# Reshaping a minibinder's interface with a NIPSNAP family protein

The starting design was a 94-residue minibinder whose sheet and loops lay against strands and helices of a NIPSNAP family protein from Enterobacterales. Every structure and binding outcome here was computed rather than measured.

Target sequence: MPNVIEVLQYTLNPGTGDAFHSVMKCQSVPLHTSCGINVLRFGNSLHDNDNYYLVREFENLAKMEAVLAQFYADSRWREGPRSEIISMIQESHRVVMSGDLPIA

Starting binder: GATNKRYENGKLKGTLSLSDALALAAAIKSFAEKHDEYAFAPYESKEGTKRYRVFKDELVKVAVIIDKDGNAKLIIDDSAFDDPDLAALVEKFI

Predicted starting complex, target first:
Amino acid sequence: MPNVIEVLQYTLNPGTGDAFHSVMKCQSVPLHTSCGINVLRFGNSLHDNDNYYLVREFENLAKMEAVLAQFYADSRWREGPRSEIISMIQESHRVVMSGDLPIA
Amino acid sequence: GATNKRYENGKLKGTLSLSDALALAAAIKSFAEKHDEYAFAPYESKEGTKRYRVFKDELVKVAVIIDKDGNAKLIIDDSAFDDPDLAALVEKFI
């Protein structure tokens, strides 16, 4: 069974792209890693610094839901980067896809 | 309730009266105070547009947007309806 890839896209409040990336790089992504979550890519879009992507990999859909529920319930998230992160997000979109398909 | 309702990119969008928008903003704030997996985050742009959002995790579930002239709209992520309590709340406004 192929892994699953979650792609998150954030439209950020104008002018917050660098601050958002700082929180992601210095706090959120290290916390993901310490919780065993594989972050494949993250960063500001090259065409718009206030557009941001986060790509995470999971073993399957059930594990994705369970691992993310545990991560976001962790006090290190809730009392750490959560407040700053959500203060900068205007819109969010989520796509979950197979890690292997399709290959065009 | 909301007018001009449509679905775009996994979200229900619509137009609200100012009074309904303020009521919805207050309702999602109260909802987040009662449910610790949710968080309420207000924002005001330099142009005076106010956004009142409730998040679960890093995902915006409900947003109320009010511009400086009082024109108001809502945006509800489809996944907001997966939570029966949040669904019941937003159904009052759509």

Along one target strand, binder residues K11 and V60 hydrogen-bonded to S92, L59 rested against R94, and R51 against Q90. Nearby, binder R53 bonded to the backbone of target I89, while binder F55 covered target I86 and I89. Two binder loops reached the helices: D36 formed a salt bridge with target R78, and E58 sat among target Y10, Y72, W77 and I85.

Each mutant was built from and compared with the current lead, initially this design.

## The sheet and the loop beside target Y72

Swapping in Y38L/A41L/V60L left a far weaker predicted binder. Originally, Y38 grazed target R82, A41 met I86, and V60 lay against E91. The mutant could not be placed reliably, so its contacts offered no explanation.

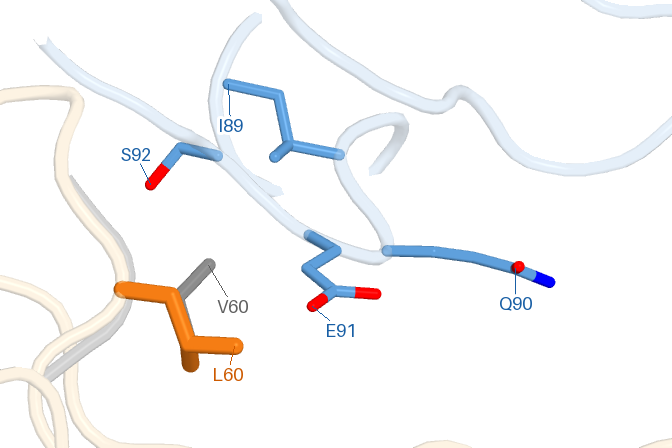
V60L beside target I89, Q90, E91 and S92, with the old side chain gray, the new one orange and target residues blue. These views use one predicted model apiece and draw its polar contacts as dashes; the description keeps to bonds found in a majority of the models.

The N9F/D57L/E58N mutant was predicted to engage the target far less strongly than the current lead. Positions 9 and 57 kept their contacts. N58 still hydrogen-bonded to target Y10 and Y72, but lost packing against Y10, W77 and I85 and a salt bridge to R56, as might be expected of a shorter, neutral side chain. Binder D36 also lost its backbone hydrogen bond with target R82.

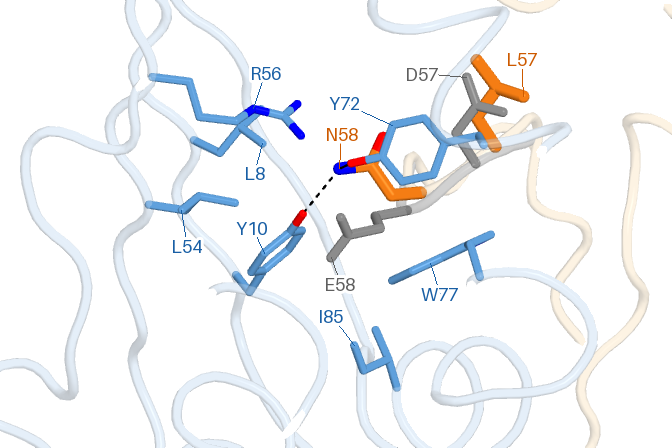
E58N and D57L with target Y10, R56, Y72, W77 and I85.

F55I/D57V was a far worse binder in the predictions. F55 had covered target I86 and I89, and D57 had leaned on Y72. Both replacements branch close to the backbone, which can restrict its shape, but no dependable complex emerged to show what happened.

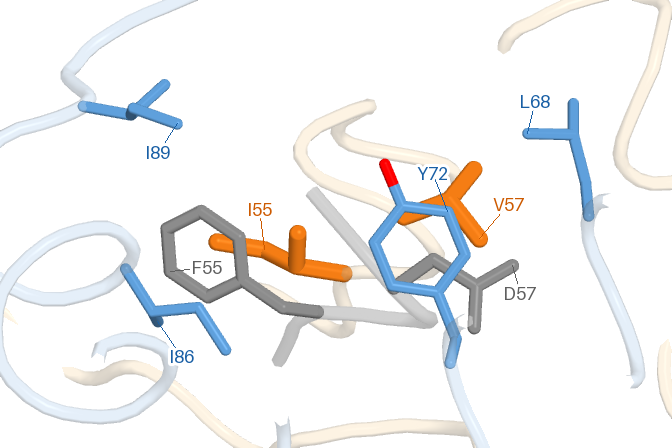
F55I and D57V near target L68, Y72, I86 and I89.

Introducing E58L/L59P sharply weakened predicted binding and left the binder's placement uncertain. Leucine cannot reproduce E58's side-chain hydrogen bonds to target Y10 and Y72, and proline may have distorted the binder strand where L59 had met target R94.

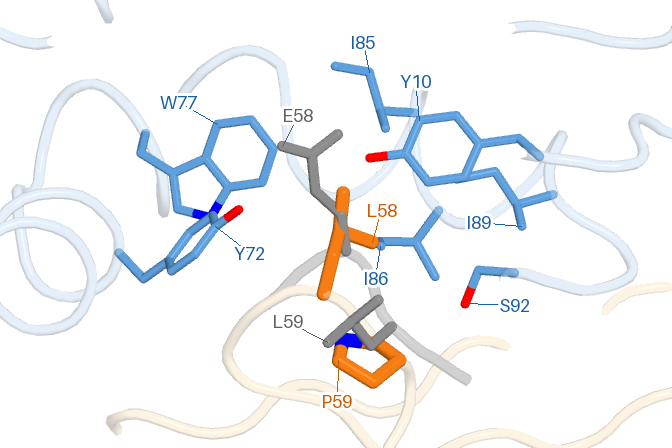
E58L and L59P with target Y10, Y72, W77 and S92.

## Around target R78, I86 and S92

The D36Y/A41L mutant was modelled as engaging the target less strongly than the current lead. Y36 lay against target R78 and made a backbone hydrogen bond with it, but the salt bridge was gone, a plausible cost. L41 maintained contact with target I86, while binder E58 lost its hydrogen bond to target Y10.

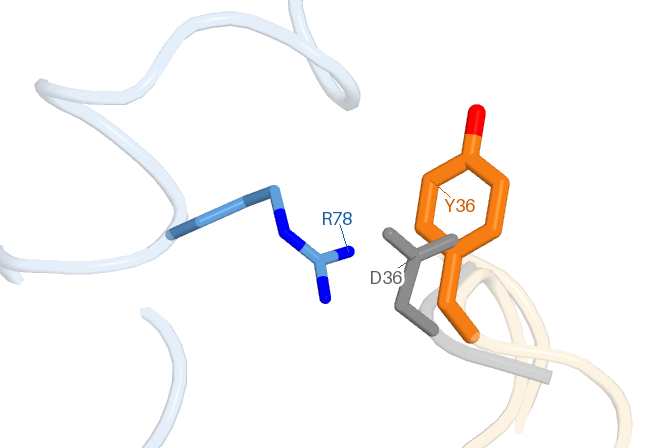
D36Y beside target R78.

N9G/K29E/L59Q was a worse predicted binder than the current lead. Q59 stayed against target R94 and added a hydrogen bond to S92. Position 9 still only brushed target H93, and position 29, on a binder helix, had no lasting target contact. These contacts did not explain the decline.

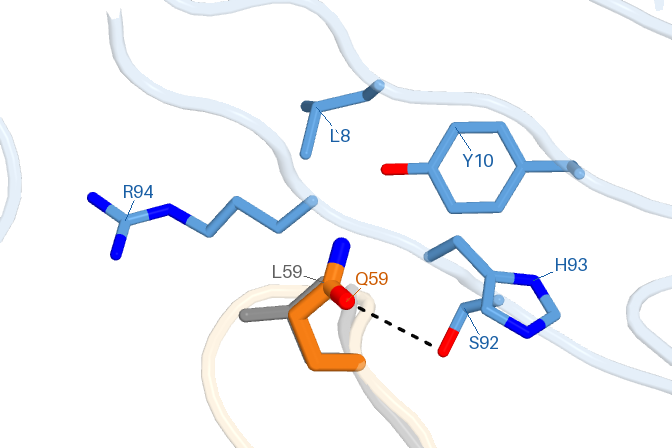
L59Q among target L8, Y10, S92, H93 and R94.

Swapping in E37D/D57V made the binder much weaker in the predictions, with no trustworthy placement. E37 had only skimmed target R78 and R82, while D57 had touched Y72. Valine may have suited the loop at 57 poorly, although it was never tested alone.

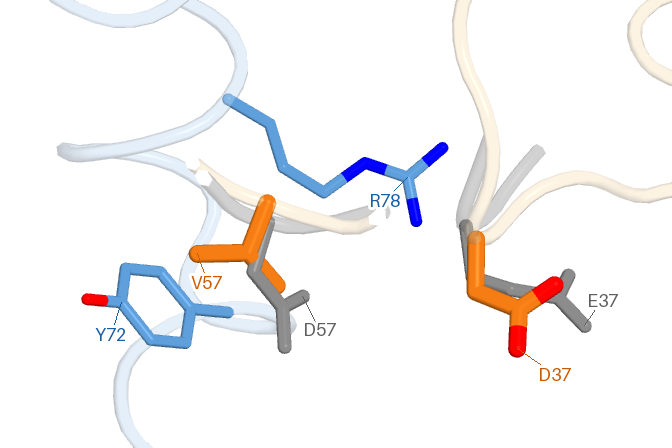
D57V and E37D with target Y72 and R78.

The R51H/F55S/I75V mutant was expected to engage far less strongly, and its docking was unresolved. R51 had contacted target Q90, and I75 had grazed E91. Small, polar serine at 55 probably offered little cover for the hydrophobic target residues I86 and I89.

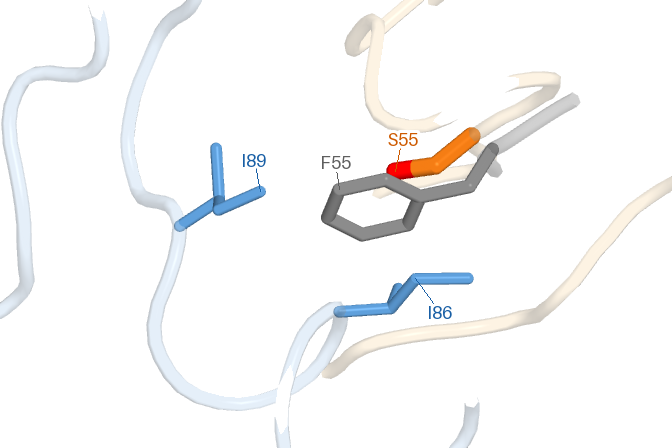
F55S opposite target I86 and I89.

F55I/D57E was a better predicted binder and became the current lead. I55 kept target I86 but released I89, and E57 stayed against Y72. Contact with target I86 also passed from binder A41 to A39. Binder Y38 gained a backbone hydrogen bond with target R82, and R53 settled against Q90, although E58 lost a hydrogen bond to Y10.

F55I had fared badly alongside D57V, so in this background glutamate at 57 was clearly preferred to valine. A flexible, polar side chain may fit that loop more comfortably.

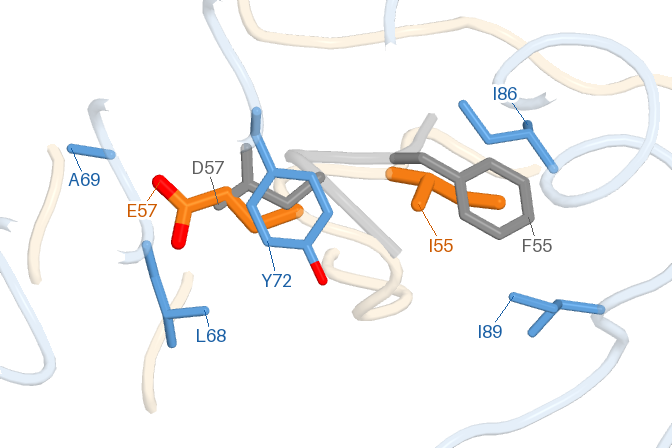
D57E and F55I near target L68, A69, Y72, I86 and I89.

Adding D36F/R51N to this lead left a far weaker predicted binder. F36 preserved backbone hydrogen bonds with target R78 and R82 but, like tyrosine earlier, replaced the R78 salt bridge with packing. The shorter N51 scarcely reached target Q90. Either loss could have mattered.

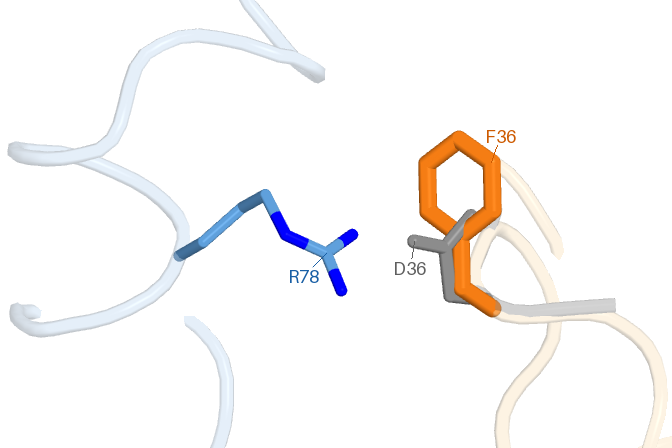
D36F beside target R78.

## Along the target strand from Q90 to R94

The Y38F/E57Y/L59D mutant was computed to engage far less strongly than the current lead. The binder shifted, and the substituted positions lost their respective contacts with target R82, Y72 and R94. Binder D36's salt bridge went too. Aspartate at 59 might look like a natural partner for target R94, but no steady pairing formed.

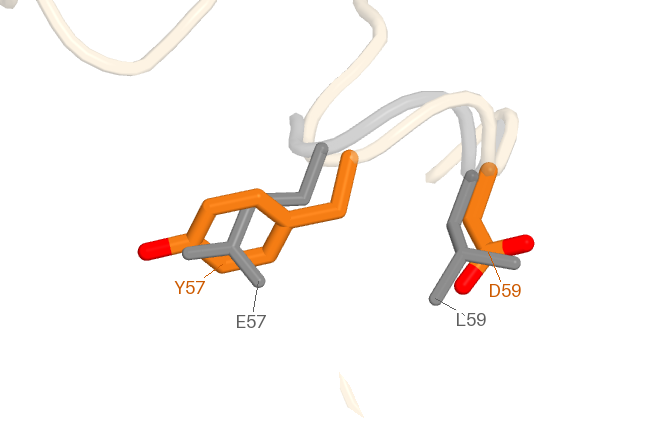
E57Y and L59D, with the old binder laid onto the new pose.

K11L/A41D/L59R was a far worse predicted binder and adopted a different pose. K11 had bonded to the backbone of target S92 and lain against H93, whereas L11 merely brushed Q90. Neither D41 nor R59 held a target contact. Losing lysine's hydrogen-bond donor, or bringing a positive charge near target R94, may have disfavored the original arrangement.

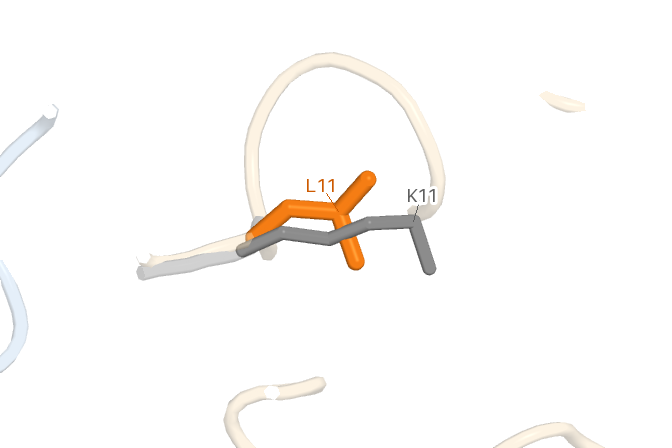
K11L, with the old binder superimposed on the new pose.

Introducing N9H/Y43L/E58F greatly weakened modelled binding, leaving no reliable complex. N9 had grazed target H93, and Y43 had rested on N13. Although position 58 faced the target's aromatic Y10, Y72 and W77, phenylalanine may have been too bulky there, and it could not supply glutamate's hydrogen bond to Y72.

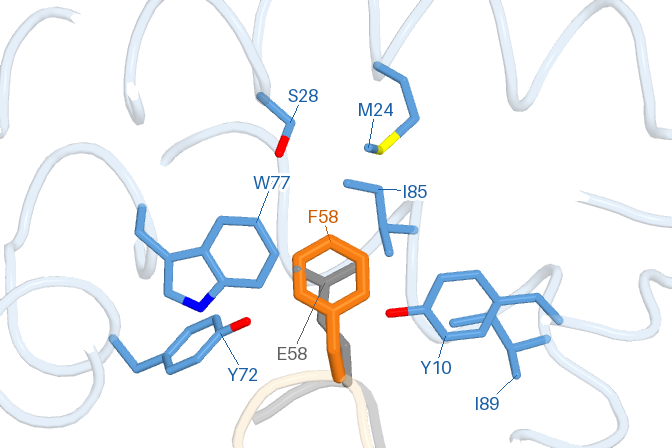
E58F among target Y10, Y72, W77, I85 and I89.

The K11I/R51K/R53Y mutant was predicted to engage far less strongly and could not be positioned with confidence. K51 conserved the charge beside target Q90, but the other substitutions replaced side chains that had bonded to the target backbone at S92 and I89. Long, flexible donors may be especially suited to reaching those backbone oxygens.

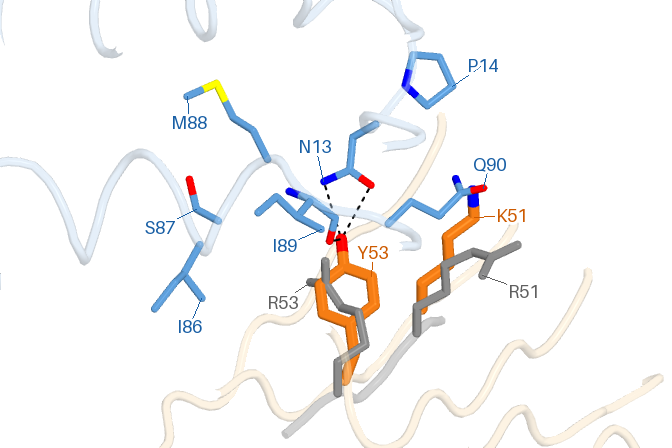
R53Y and R51K near target N13, P14, I89 and Q90.

## Between target Y10 and S92

E58A/L59Q/E91K was a better predicted binder and took over as the current lead. A58 kept a backbone hydrogen bond with target Y10 and contact with Y72, while giving up glutamate's bond to Y72 and its packing against Y10, W77 and I85. Q59 traded contact with target R94 for hydrogen bonds to Y10 and S92. Binder position 91, on a helix, made no steady target contact before or after.

Alanine may have avoided the cost of burying a charge while glutamine supplied polar contacts next door. Still, no substitution was isolated, and L59Q had earlier appeared in a mutant that fared worse.

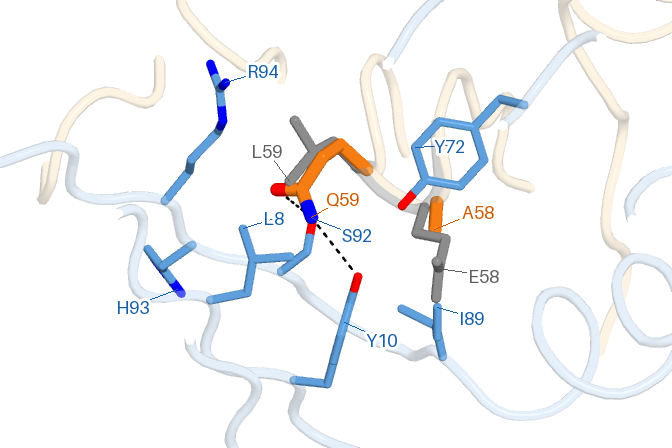
E58A and L59Q with target Y10, Y72, S92 and R94.

Swapping in R53E/Q59M/V60A left a far weaker predicted binder with no settled placement. Glutamate could not replace R53 as a donor to the backbone of target I89, and methionine lacked the amide that had linked target Y10 and S92. Alanine at 60 also offered less surface to target E91.

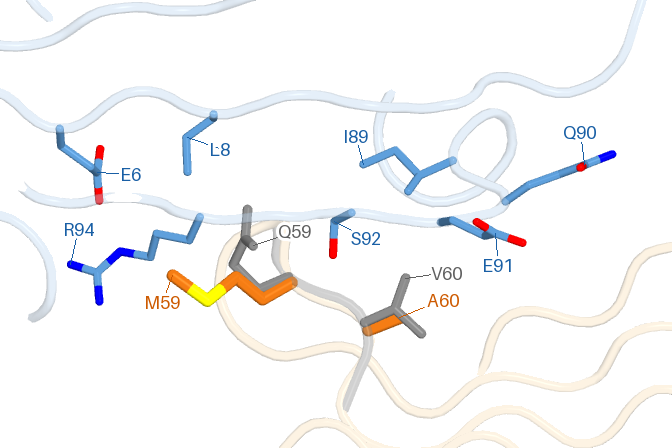
Q59M and V60A laid onto the earlier design's pose, near target L8, E91, S92 and R94.

The R53A/E57D/Q59N mutant engaged far less strongly than the current lead in the predictions. A53 lost hold of target I89 and Q90. N59, a carbon shorter than glutamine, no longer hydrogen-bonded to target Y10 or S92, suggesting that reach mattered. D57 stayed against target Y72 and gained a backbone hydrogen bond there, while binder A58's packing moved from target Y72 to Y10.

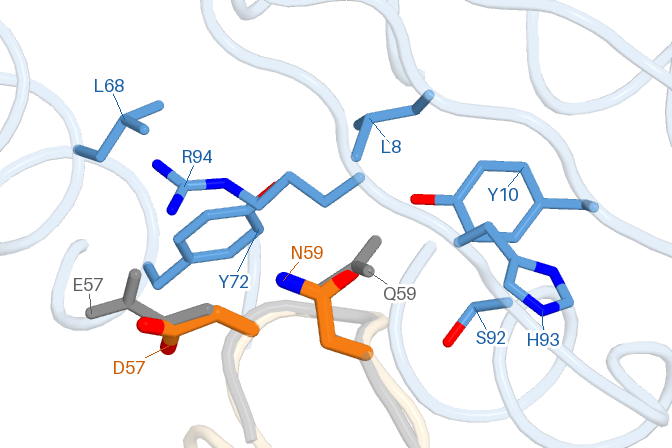
Q59N and E57D with target L8, Y10, Y72, S92 and R94.

Y43H/A58E was a far worse predicted binder than the current lead. H43 still met target N13, E58 recovered its packing against Y10, W77 and I85 and its bond to Y72, and Q59 added contact with R94. The richer contacts did not explain the result. A penalty for burying glutamate would fit, but Y43H could also have been responsible.

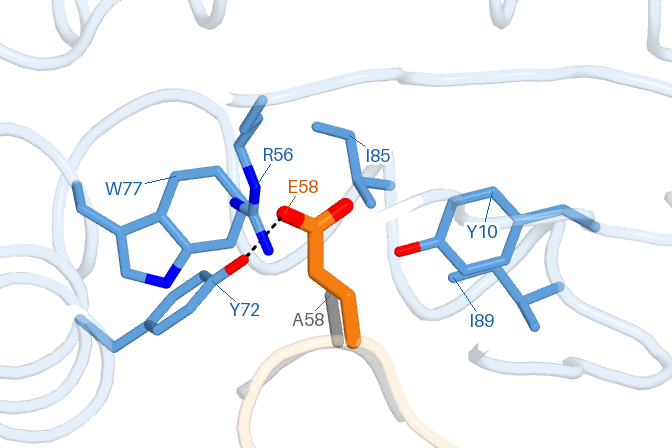
A58E among target Y10, R56, Y72, W77 and I85.

## The interface as a whole

The best design carried F55I/D57E/E58A/L59Q/E91K. It was predicted to bind better than the starting design, with a confidently modelled interface.

Final binder: GATNKRYENGKLKGTLSLSDALALAAAIKSFAEKHDEYAFAPYESKEGTKRYRVIKEAQVKVAVIIDKDGNAKLIIDDSAFDDPDLAALVKKFI

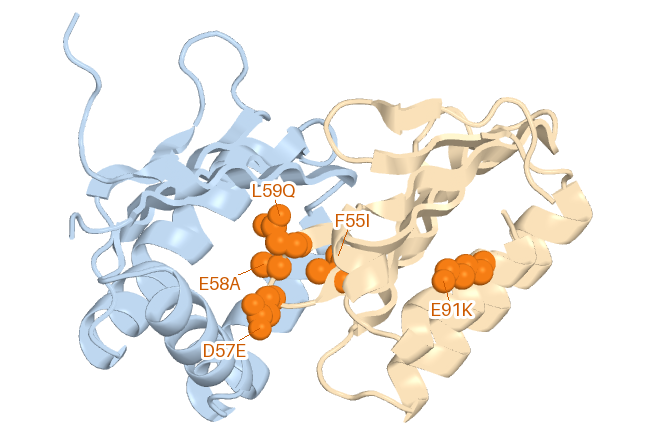
The final complex, with the target pale blue, the binder pale orange and side chains that differ from the start as orange spheres.

The predictions favored a binder that satisfied the target's I89 to S92 stretch with long hydrogen-bond donors: K11, R53 and Q59, the last also reaching target Y10. Binder V60 added a backbone hydrogen bond, with R51 and Y43 resting against target Q90 and N13. Toward the helices, the favored combination was an acidic D36 for target R78, a hydrophobic I55 for target I86, and a flexible E57 followed by a small A58 beside target Y72.

Because substitutions came in groups, the individual warnings remain inferences. The predictions disfavored mutants with aromatics at binder positions 36, 57 or 58, valine at 57, serine at 55, or replacements for K11, R51, R53 and V60. They favored well-placed polar groups around a modest hydrophobic contact, and extra contacts alone were no guarantee of improvement.